# Designing an antibody Fv against a Lysinibacillus T2SS/T4P/T4SS family ATPase

Target sequence: MQNFETVVEQKCEQLLLKAYNFGASDILLVPESVHYRIYFRKYDRLLHAGELPHDLAERMISFYKFLAALDISERRKPHLYN

Starting Fv, numbered sequentially along each chain: VH: EVKLEESGGGLVQPGGSMKLSCAASGFTSFPLMHDWVRQSPEKGLEWVAEIIKILGREAIHYAESVKGRFTVSRDDSKSSVYLQMNSLRAEDTGIYYCSGGMGGYWGQGTLVTVSA VL: QVVLTQSPGIMSASPGEKVTITCSASSSVDDIYWFQQKPGTSPKLWIYSTSKLESGVPARFRGSGSGTSYSLTISRMEAEDAATYYCQQFLQRPSTFGGGTKLEIK

Predicted structure:
Amino acid sequence: MQNFETVVEQKCEQLLLKAYNFGASDILLVPESVHYRIYFRKYDRLLHAGELPHDLAERMISFYKFLAALDISERRKPHLYN
Amino acid sequence: EVKLEESGGGLVQPGGSMKLSCAASGFTSFPLMHDWVRQSPEKGLEWVAEIIKILGREAIHYAESVKGRFTVSRDDSKSSVYLQMNSLRAEDTGIYYCSGGMGGYWGQGTLVTVSA
Amino acid sequence: QVVLTQSPGIMSASPGEKVTITCSASSSVDDIYWFQQKPGTSPKLWIYSTSKLESGVPARFRGSGSGTSYSLTISRMEAEDAATYYCQQFLQRPSTFGGGTKLEIK
Repeated sequence: MQNFETVVEQKCEQLLLKAYNFGASDILLVPESVHYRIYFRKYDRLLHAGELPHDLAERMISFYKFLAALDISERRKPHLYN
Repeated sequence: EVKLEESGGGLVQPGGSMKLSCAASGFTSFPLMHDWVRQSPEKGLEWVAEIIKILGREAIHYAESVKGRFTVSRDDSKSSVYLQMNSLRAEDTGIYYCSGGMGGYWGQGTLVTVSA
Repeated sequence: QVVLTQSPGIMSASPGEKVTITCSASSSVDDIYWFQQKPGTSPKLWIYSTSKLESGVPARFRGSGSGTSYSLTISRMEAEDAATYYCQQFLQRPSTFGGGTKLEIK
């Protein structure tokens, strides 16, 4: 359990901000055997942005699905892929 | 450790008003997503309202049954969410829960009784 | 608005029995969340995102489904599993709950 003090939605917001600041068009959360890997895509490049424990990553994906269903979203919000 | 605590419930006459509070504690940062959910024997669990703050923007939605009568708000400086309930009706009677984290956190509930 | 219909409304099971509770949606939803509630307590998240067990939930619980048909299964009923179970969808506004399934131990 990677961040007992920070709620999942705030981890999601922090990752979105990091991707925005990087100028990424997409965030990829890729499942691997012991964790998920995070990539930012900018044009045709994939840049390694970190790892997430499986449980946290799955909770973050659930929250991103919820955000994608919101009527109000940022115009330049990176797209999530998993 | 982490806790949501509702307060402000009680007895009120139809047409009256009441304000509920939900105080968050034990979190490193005030959660971004909160729901109000009510429960009655007749209807079970019923979603009432949500407030989500993400990237500096707020999204607020209401159940059709309360739209125009209820207002949700948040105060980050007090780590609190509020539900202002106006024009109360008998069918608004129930236990009101504050929830967050897509149902991962719930308060203990506060009873609202609207009785003629 | 998406209507979630839970079935059965109430049921009993003996210790060790397999239990299946269903949640049917009036239109397709992407995910269902399940909550357990015991008398005098708040609901507790039990299964998130259709099939993921909340921390501390016994492995005998399983969630499954897609589209309009979802289920919560207990492989072997235990006395502590007696509770009311609710399903919820978040992804189509307004968020809605099922009517609940009261599960009793025989």

All structures and binding effects here are computer predictions, not measurements.

## Mutant 1: heavy M33Y/I54F

Q: Heavy Met33 rests on target Phe63 and Phe66, and heavy Ile54 on target Glu13 and Leu67. What happens when both become aromatic?

A: The mutant comes out ahead of the start in the prediction and becomes the current lead. Tyr33 keeps only the Phe66 contact, while Phe54 adds target Cys12, Leu16 and Phe63. Its ring probably fills this largely hydrophobic pocket better, though the two replacements share the credit.

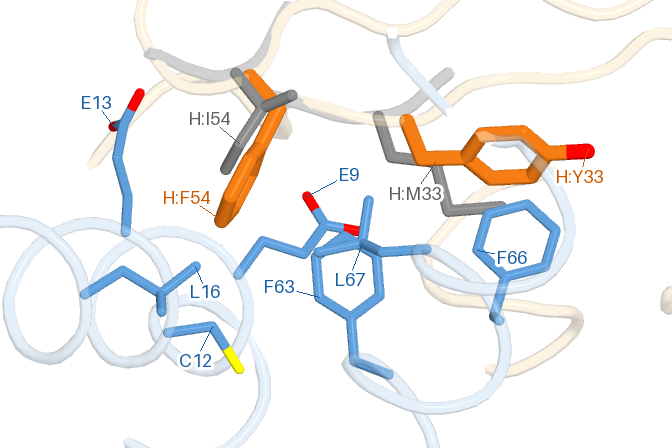
Heavy I54F/M33Y near target Leu16, Phe63 and Phe66, with old side chains gray, new ones orange and target residues blue. These views use one predicted model apiece and draw its polar contacts as dashes; only those that persist from model to model count as bonds in the text.

## Mutant 2: heavy S29Y, light S55R/L91S

Q: Heavy Ser29 grazes target Thr6 and Gln10, light Ser55 has no lasting contact, and light Leu91 lies against target Lys65, Phe66 and Ala69. How do tyrosine, arginine and serine fare?

A: In the prediction they come out ahead, and all are carried forward. Tyr29 covers target Val7 and Gln10. Arg55 forms salt bridges with target Glu5 and Asp55 and hydrogen-bonds to the Gln2 backbone. These gains seem to outweigh the packing that Ser91 gives up.

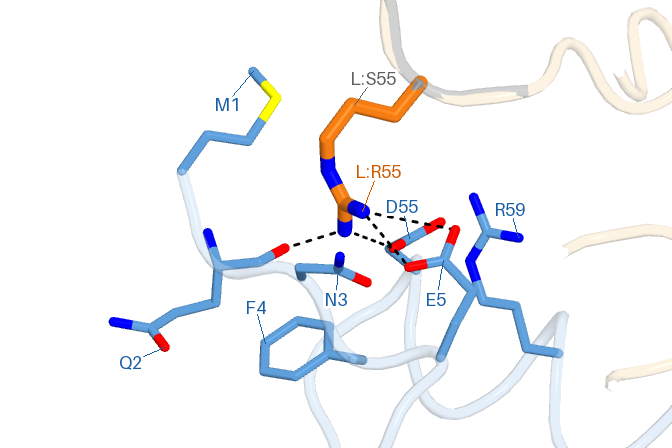
Light S55R near target Gln2, Glu5 and Asp55.

## Mutant 3: heavy G101V/G104S

Q: Heavy Gly101 brushes target Glu9, and heavy Gly104 has no stable partner. What does adding side chains do?

A: This pair comes out ahead in the prediction and joins the current lead. Val101 settles against target Glu9 and Ser104 against Glu5, although heavy Tyr105 and light Arg55 lose hydrogen bonds to the target backbone. The side chains may fill gaps and stiffen a glycine-rich CDR-H3.

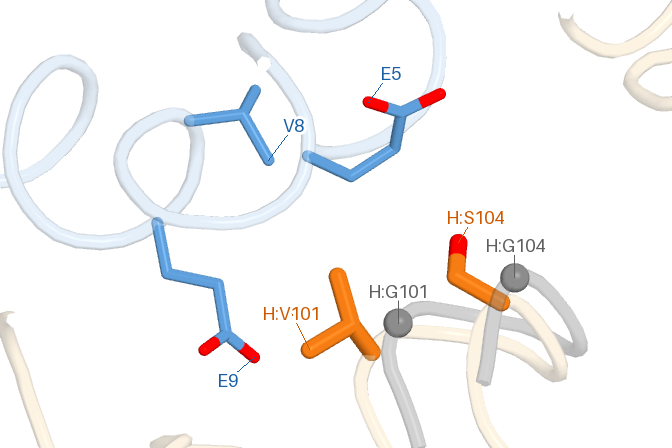
Heavy G101V/G104S near target Glu5, Val8 and Glu9.

## Mutant 4: heavy E50I/L55F

Q: Heavy Glu50 skims target Leu70. Heavy Leu55 contacts target Glu13, Leu16 and Leu17, with a backbone hydrogen bond to Glu13. How do isoleucine and phenylalanine compare?

A: They come out far behind the current lead in the prediction and are dropped. Ile50 gains target Phe66 and Leu70, while Phe55 keeps the backbone bond and trades Glu13 packing for Tyr20. These contacts do not explain so large a loss.

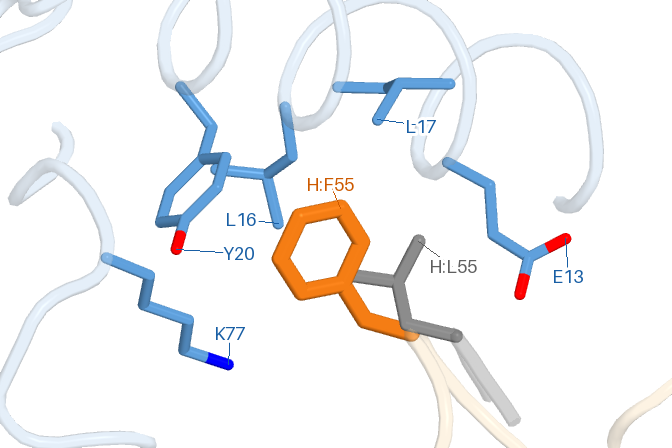
Heavy L55F near target Glu13, Leu16, Leu17 and Tyr20.

## Mutant 5: heavy E50Q, light F90D

Q: Heavy Glu50 lies at the edge of target Leu70, and light Phe90 meets target Phe66. What if one loses a charge and the other gains one?

A: The prediction puts this mutant far behind, so the current lead stays. Asp90 still meets Phe66, but a carboxylate is probably a poor partner for that ring. Gln50 makes only glancing contacts and could also contribute, since both mutants lacking Glu50 fare badly.

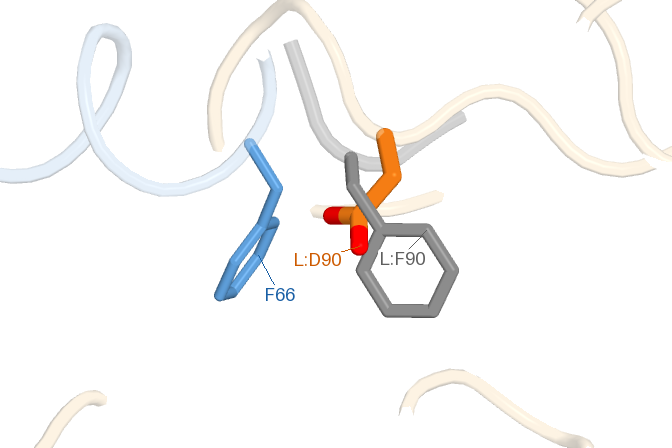
Light F90D beside target Phe66.

## Mutant 6: heavy Y29E/Y33S/Y105G

Q: Heavy Tyr29 covers target Val7 and Gln10, heavy Tyr33 touches target Phe66 and bonds through its backbone to Glu9, and heavy Tyr105 rests on target Glu5. What follows from replacing all three?

A: The mutant comes out far behind in the prediction and is discarded. Glu29 hardly reaches Gln10, Ser33 retains only the backbone bond, and Gly105 has no lasting contact. Losing the rings' broad surfaces is the likely cost.

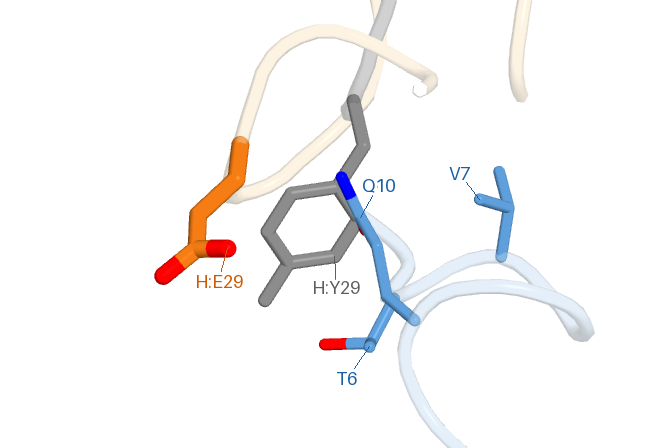
Heavy Y29E near target Thr6, Val7 and Gln10.

## Mutant 7: heavy Y29L/F54I

Q: Heavy Tyr29 spans target Val7 and Gln10, while heavy Phe54 touches target Cys12, Glu13, Leu16, Phe63 and Leu67. How do aliphatic side chains perform here?

A: They come out behind in the prediction, leaving the current lead in place. Leu29 loses Val7, and Ile54 reaches only Glu13 and Leu67. Hydrophobicity without the reach of a ring appears insufficient.

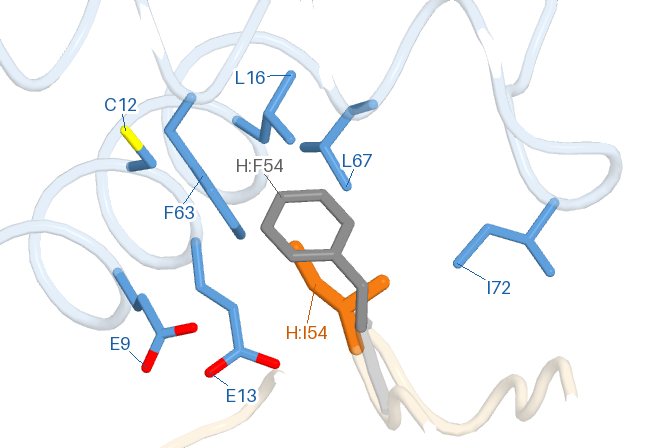
Heavy F54I near target Cys12, Leu16, Phe63 and Leu67.

## Mutant 8: heavy F54T/A59I, light Y48Q

Q: Heavy Phe54 occupies the pocket by target Leu16 and Phe63, heavy Ala59 touches target Ile72, and light Tyr48 leans on target Arg59 and Ser62. What do threonine, isoleucine and glutamine do?

A: Together they come out far behind in the prediction, and none is kept. Thr54 hydrogen-bonds to target Glu13 but gives up the pocket packing. Ile59 loses Ile72 despite being larger, and Gln48 makes only faint contact. A new hydrogen bond seemingly cannot offset these losses.

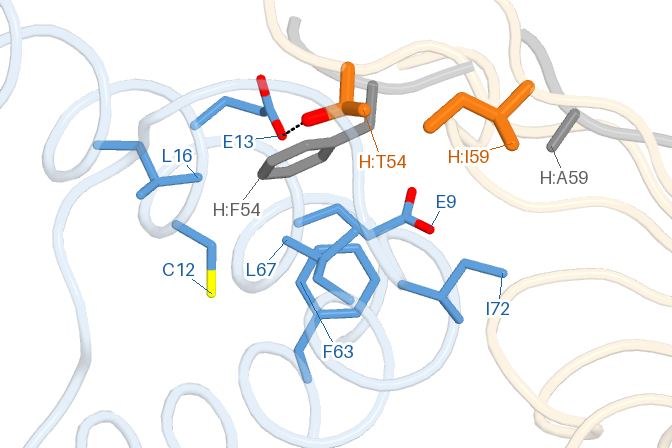
Heavy F54T/A59I near target Glu13, Leu67 and Ile72.

## Mutant 9: heavy M102L, light E54D

Q: Heavy Met102 sits against target Phe63 and Phe66. Light Glu54 forms a salt bridge with target Arg59 and lies near the like-charged Glu5. What is the effect of conservative replacements?

A: The mutant comes out about level in the prediction, and the current lead is retained. Both new residues reproduce the old contacts, suggesting that these positions accept similar chemistry.

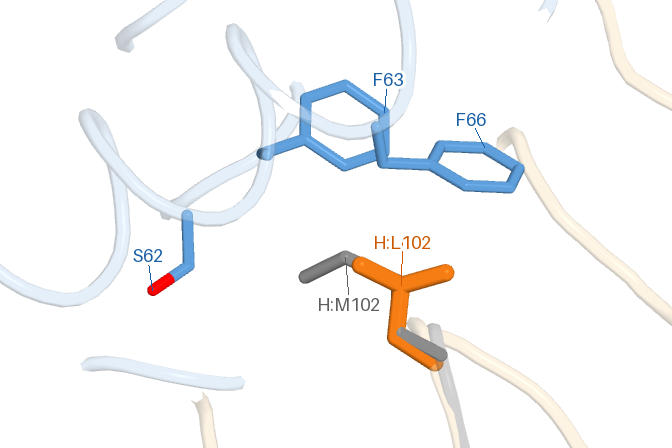
Heavy M102L near target Ser62, Phe63 and Phe66.

## Mutant 10: heavy F54L/L55F

Q: Heavy Phe54 fills its pocket, and heavy Leu55 lies along target Glu13, Leu16 and Leu17. What if they swap side chains?

A: In the prediction the swap comes out behind and is set aside. Leu54 loses target Cys12, Leu16 and Phe63, and Phe55 loses Leu17. The ring's placement apparently matters, since the loop's composition is unchanged.

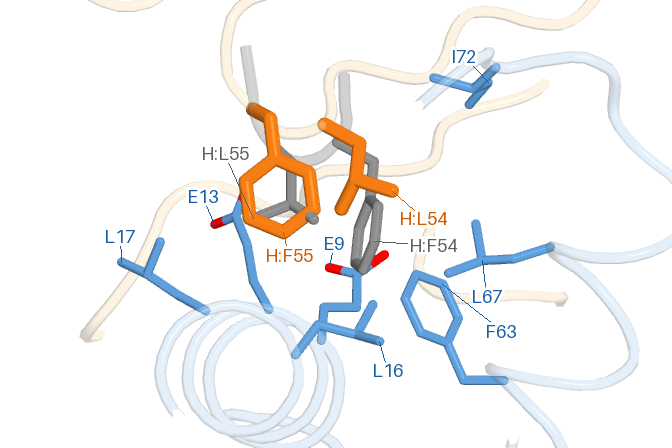
Heavy F54L/L55F near target Glu13, Leu16, Leu17 and Leu67.

## Mutant 11: heavy F54K/L55N

Q: Heavy Phe54 and Leu55 together cover the patch around target Leu16, Leu17 and Leu67. How does a polar pair fare?

A: It comes out far behind in the prediction and is not adopted. The Fv shifts on the target, with Lys54 forming a salt bridge to target Glu74 near the like-charged Lys77, and Asn55 only skimming the surface. The pair has probably lost a hydrophobic anchor.

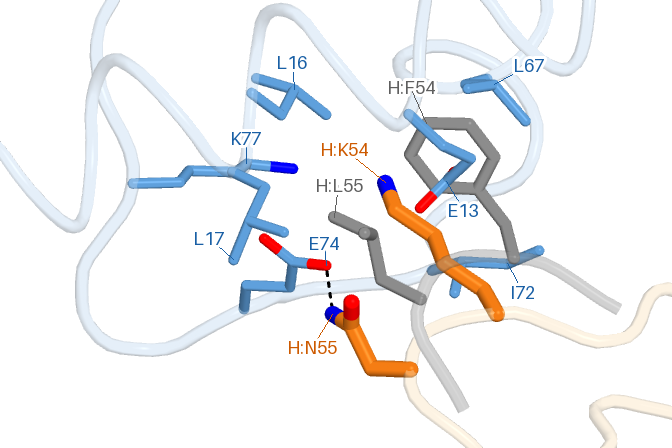
Heavy F54K/L55N near target Glu13, Glu74 and Lys77.

## Mutant 12: heavy Y29R/Y105P

Q: Heavy Tyr29 contacts target Val7 and Gln10, and heavy Tyr105 contacts target Glu5. What do arginine and proline bring?

A: The prediction places them far behind the current lead, which stands. Arg29 gains a salt bridge to target Glu13 but loses Val7, and Pro105 has no stable contact. Light Lys52 and Arg55 also lose their salt bridges, perhaps because proline distorts CDR-H3 beside the light chain.

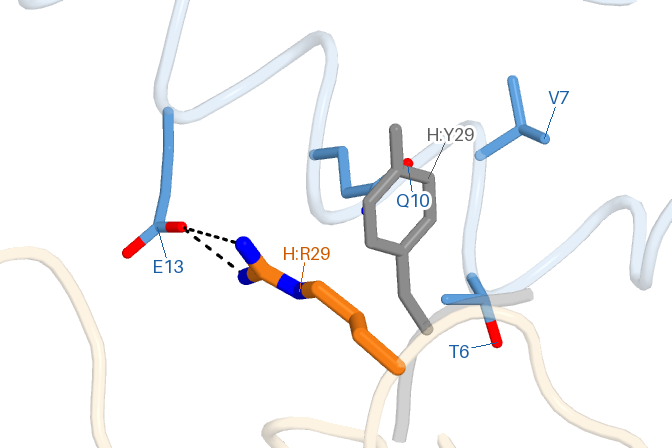
Heavy Y29R near target Val7, Gln10 and Glu13.

## Mutant 13: heavy V101H, light D30Q

Q: Heavy Val101 presses against target Glu9, and light Asp30 grazes target Lys65. What changes with histidine and glutamine?

A: The two designs come out roughly even in the prediction, so the current lead remains. His101 adds target Val8 and Phe63 and hydrogen-bonds to Glu9, while Gln30 stays peripheral. Heavy Ser104 loses its Glu5 contact and light Asp31 its salt bridge to Lys65, so gains and losses may cancel.

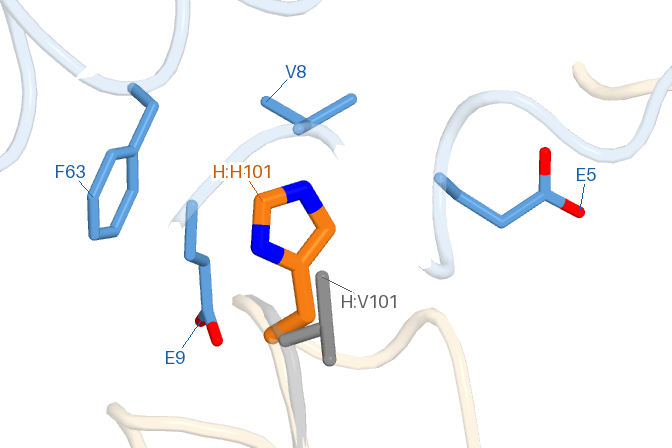
Heavy V101H near target Val8, Glu9 and Phe63.

## Mutant 14: heavy F54N/M102I, light R55H

Q: Heavy Phe54 sits in its pocket, heavy Met102 touches target Phe63 and Phe66, and light Arg55 pairs with target Glu5. How do asparagine, isoleucine and histidine compare?

A: This mutant comes out behind in the prediction and goes no further. Ile102 preserves its contacts, but Asn54 keeps only target Leu67 and His55 loses the salt bridge. Those two are the likelier causes.

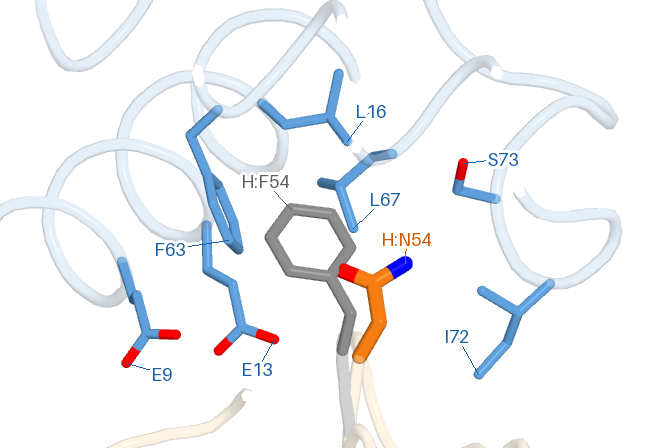
Heavy F54N near target Leu16, Phe63 and Leu67.

## Mutant 15: heavy Y29R/V101G

Q: Heavy Tyr29 lies over target Val7 and Gln10, and heavy Val101 meets target Glu9. What happens with arginine and the original glycine?

A: They come out behind in the prediction, and the current lead holds. Both barely reach the target, and Arg29 forms no salt bridge this time. Looser packing along this target helix is a plausible reason.

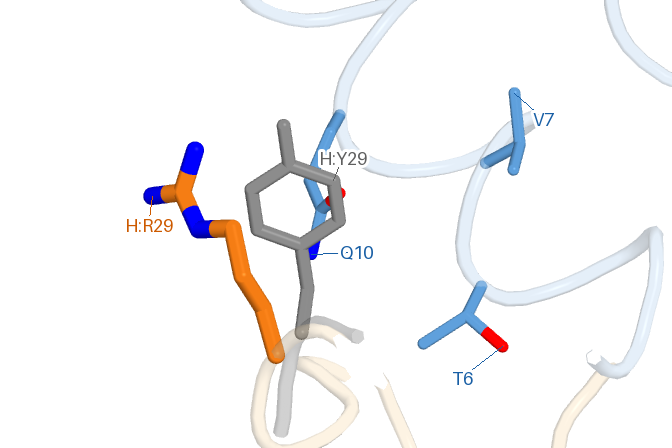
Heavy Y29R near target Thr6, Val7 and Gln10.

## Mutant 16: heavy Y29S/Y33L/F54I

Q: Heavy Tyr29, Tyr33 and Phe54 contact target Val7, Phe66 and the Leu16 pocket, respectively. How do serine, leucine and isoleucine perform?

A: In the prediction the trio comes out far behind and is dropped. Ser29 hydrogen-bonds to target Gln10 and Leu33 touches both Phe63 and Phe66. However, Ser29 loses Val7 and Ile54 loses much of the pocket, which probably matters more.

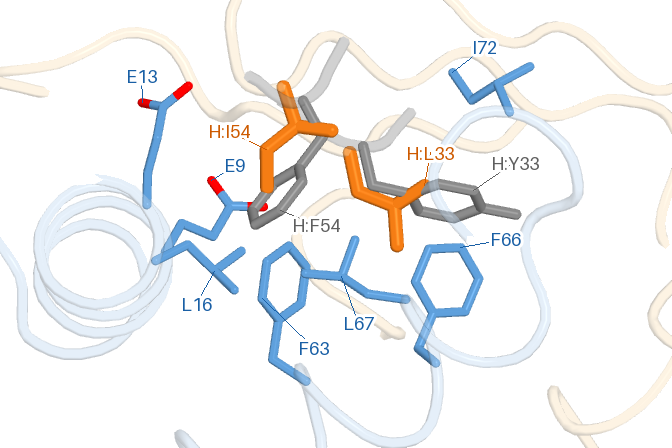
Heavy F54I/Y33L near target Glu13, Phe63, Phe66 and Leu67.

## The final design and what the target wants

Mutant 3 is the best overall, carrying heavy S29Y/M33Y/I54F/G101V/G104S and light S55R/L91S. It comes out far ahead of the start in the prediction, with a confidently modelled interface.

Final sequences: VH: EVKLEESGGGLVQPGGSMKLSCAASGFTYFPLYHDWVRQSPEKGLEWVAEIIKFLGREAIHYAESVKGRFTVSRDDSKSSVYLQMNSLRAEDTGIYYCSGVMGSYWGQGTLVTVSA VL: QVVLTQSPGIMSASPGEKVTITCSASSSVDDIYWFQQKPGTSPKLWIYSTSKLERGVPARFRGSGSGTSYSLTISRMEAEDAATYYCQQFSQRPSTFGGGTKLEIK

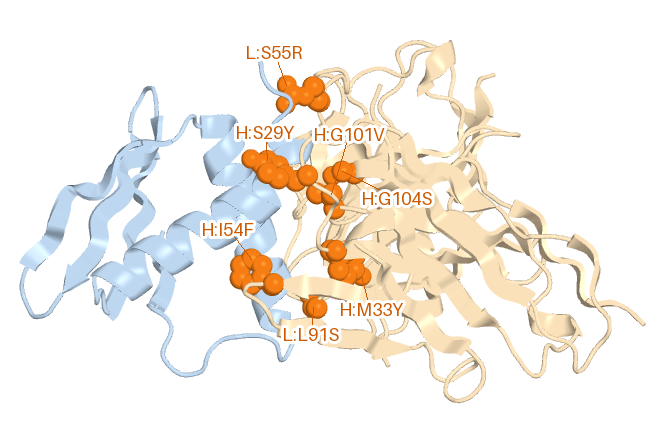
The final complex, with the target pale blue, the binder pale orange and side chains that differ from the start as orange spheres.

Because replacements always came in groups, single-position preferences are inferences. The predictions favor phenylalanine at heavy 54, filling the pocket of target Cys12, Leu16, Phe63 and Leu67, with leucine beside it at heavy 55. They also favor tyrosine at heavy 29 over target Val7 and Gln10. Around target Phe66, they favor heavy Tyr33, light Phe90 and methionine or leucine at heavy 102. Valine or histidine at heavy 101, along with heavy Ser104 and Tyr105, suits the helix bearing target Glu5 and Glu9.

Complementary charges surround this core. Light Asp31, Lys52, Glu54 and Arg55 pair with target Lys65, Glu58, Arg59 and Glu5, respectively, and heavy Arg57 pairs with target Glu74.

The predictions argue against non-aromatic residues at heavy 29 and 54, phenylalanine at heavy 55, an acid at light 90, and replacing heavy Glu50 or Tyr105. Above all, they favor keeping aromatic packing over trading it for a new hydrogen bond or salt bridge.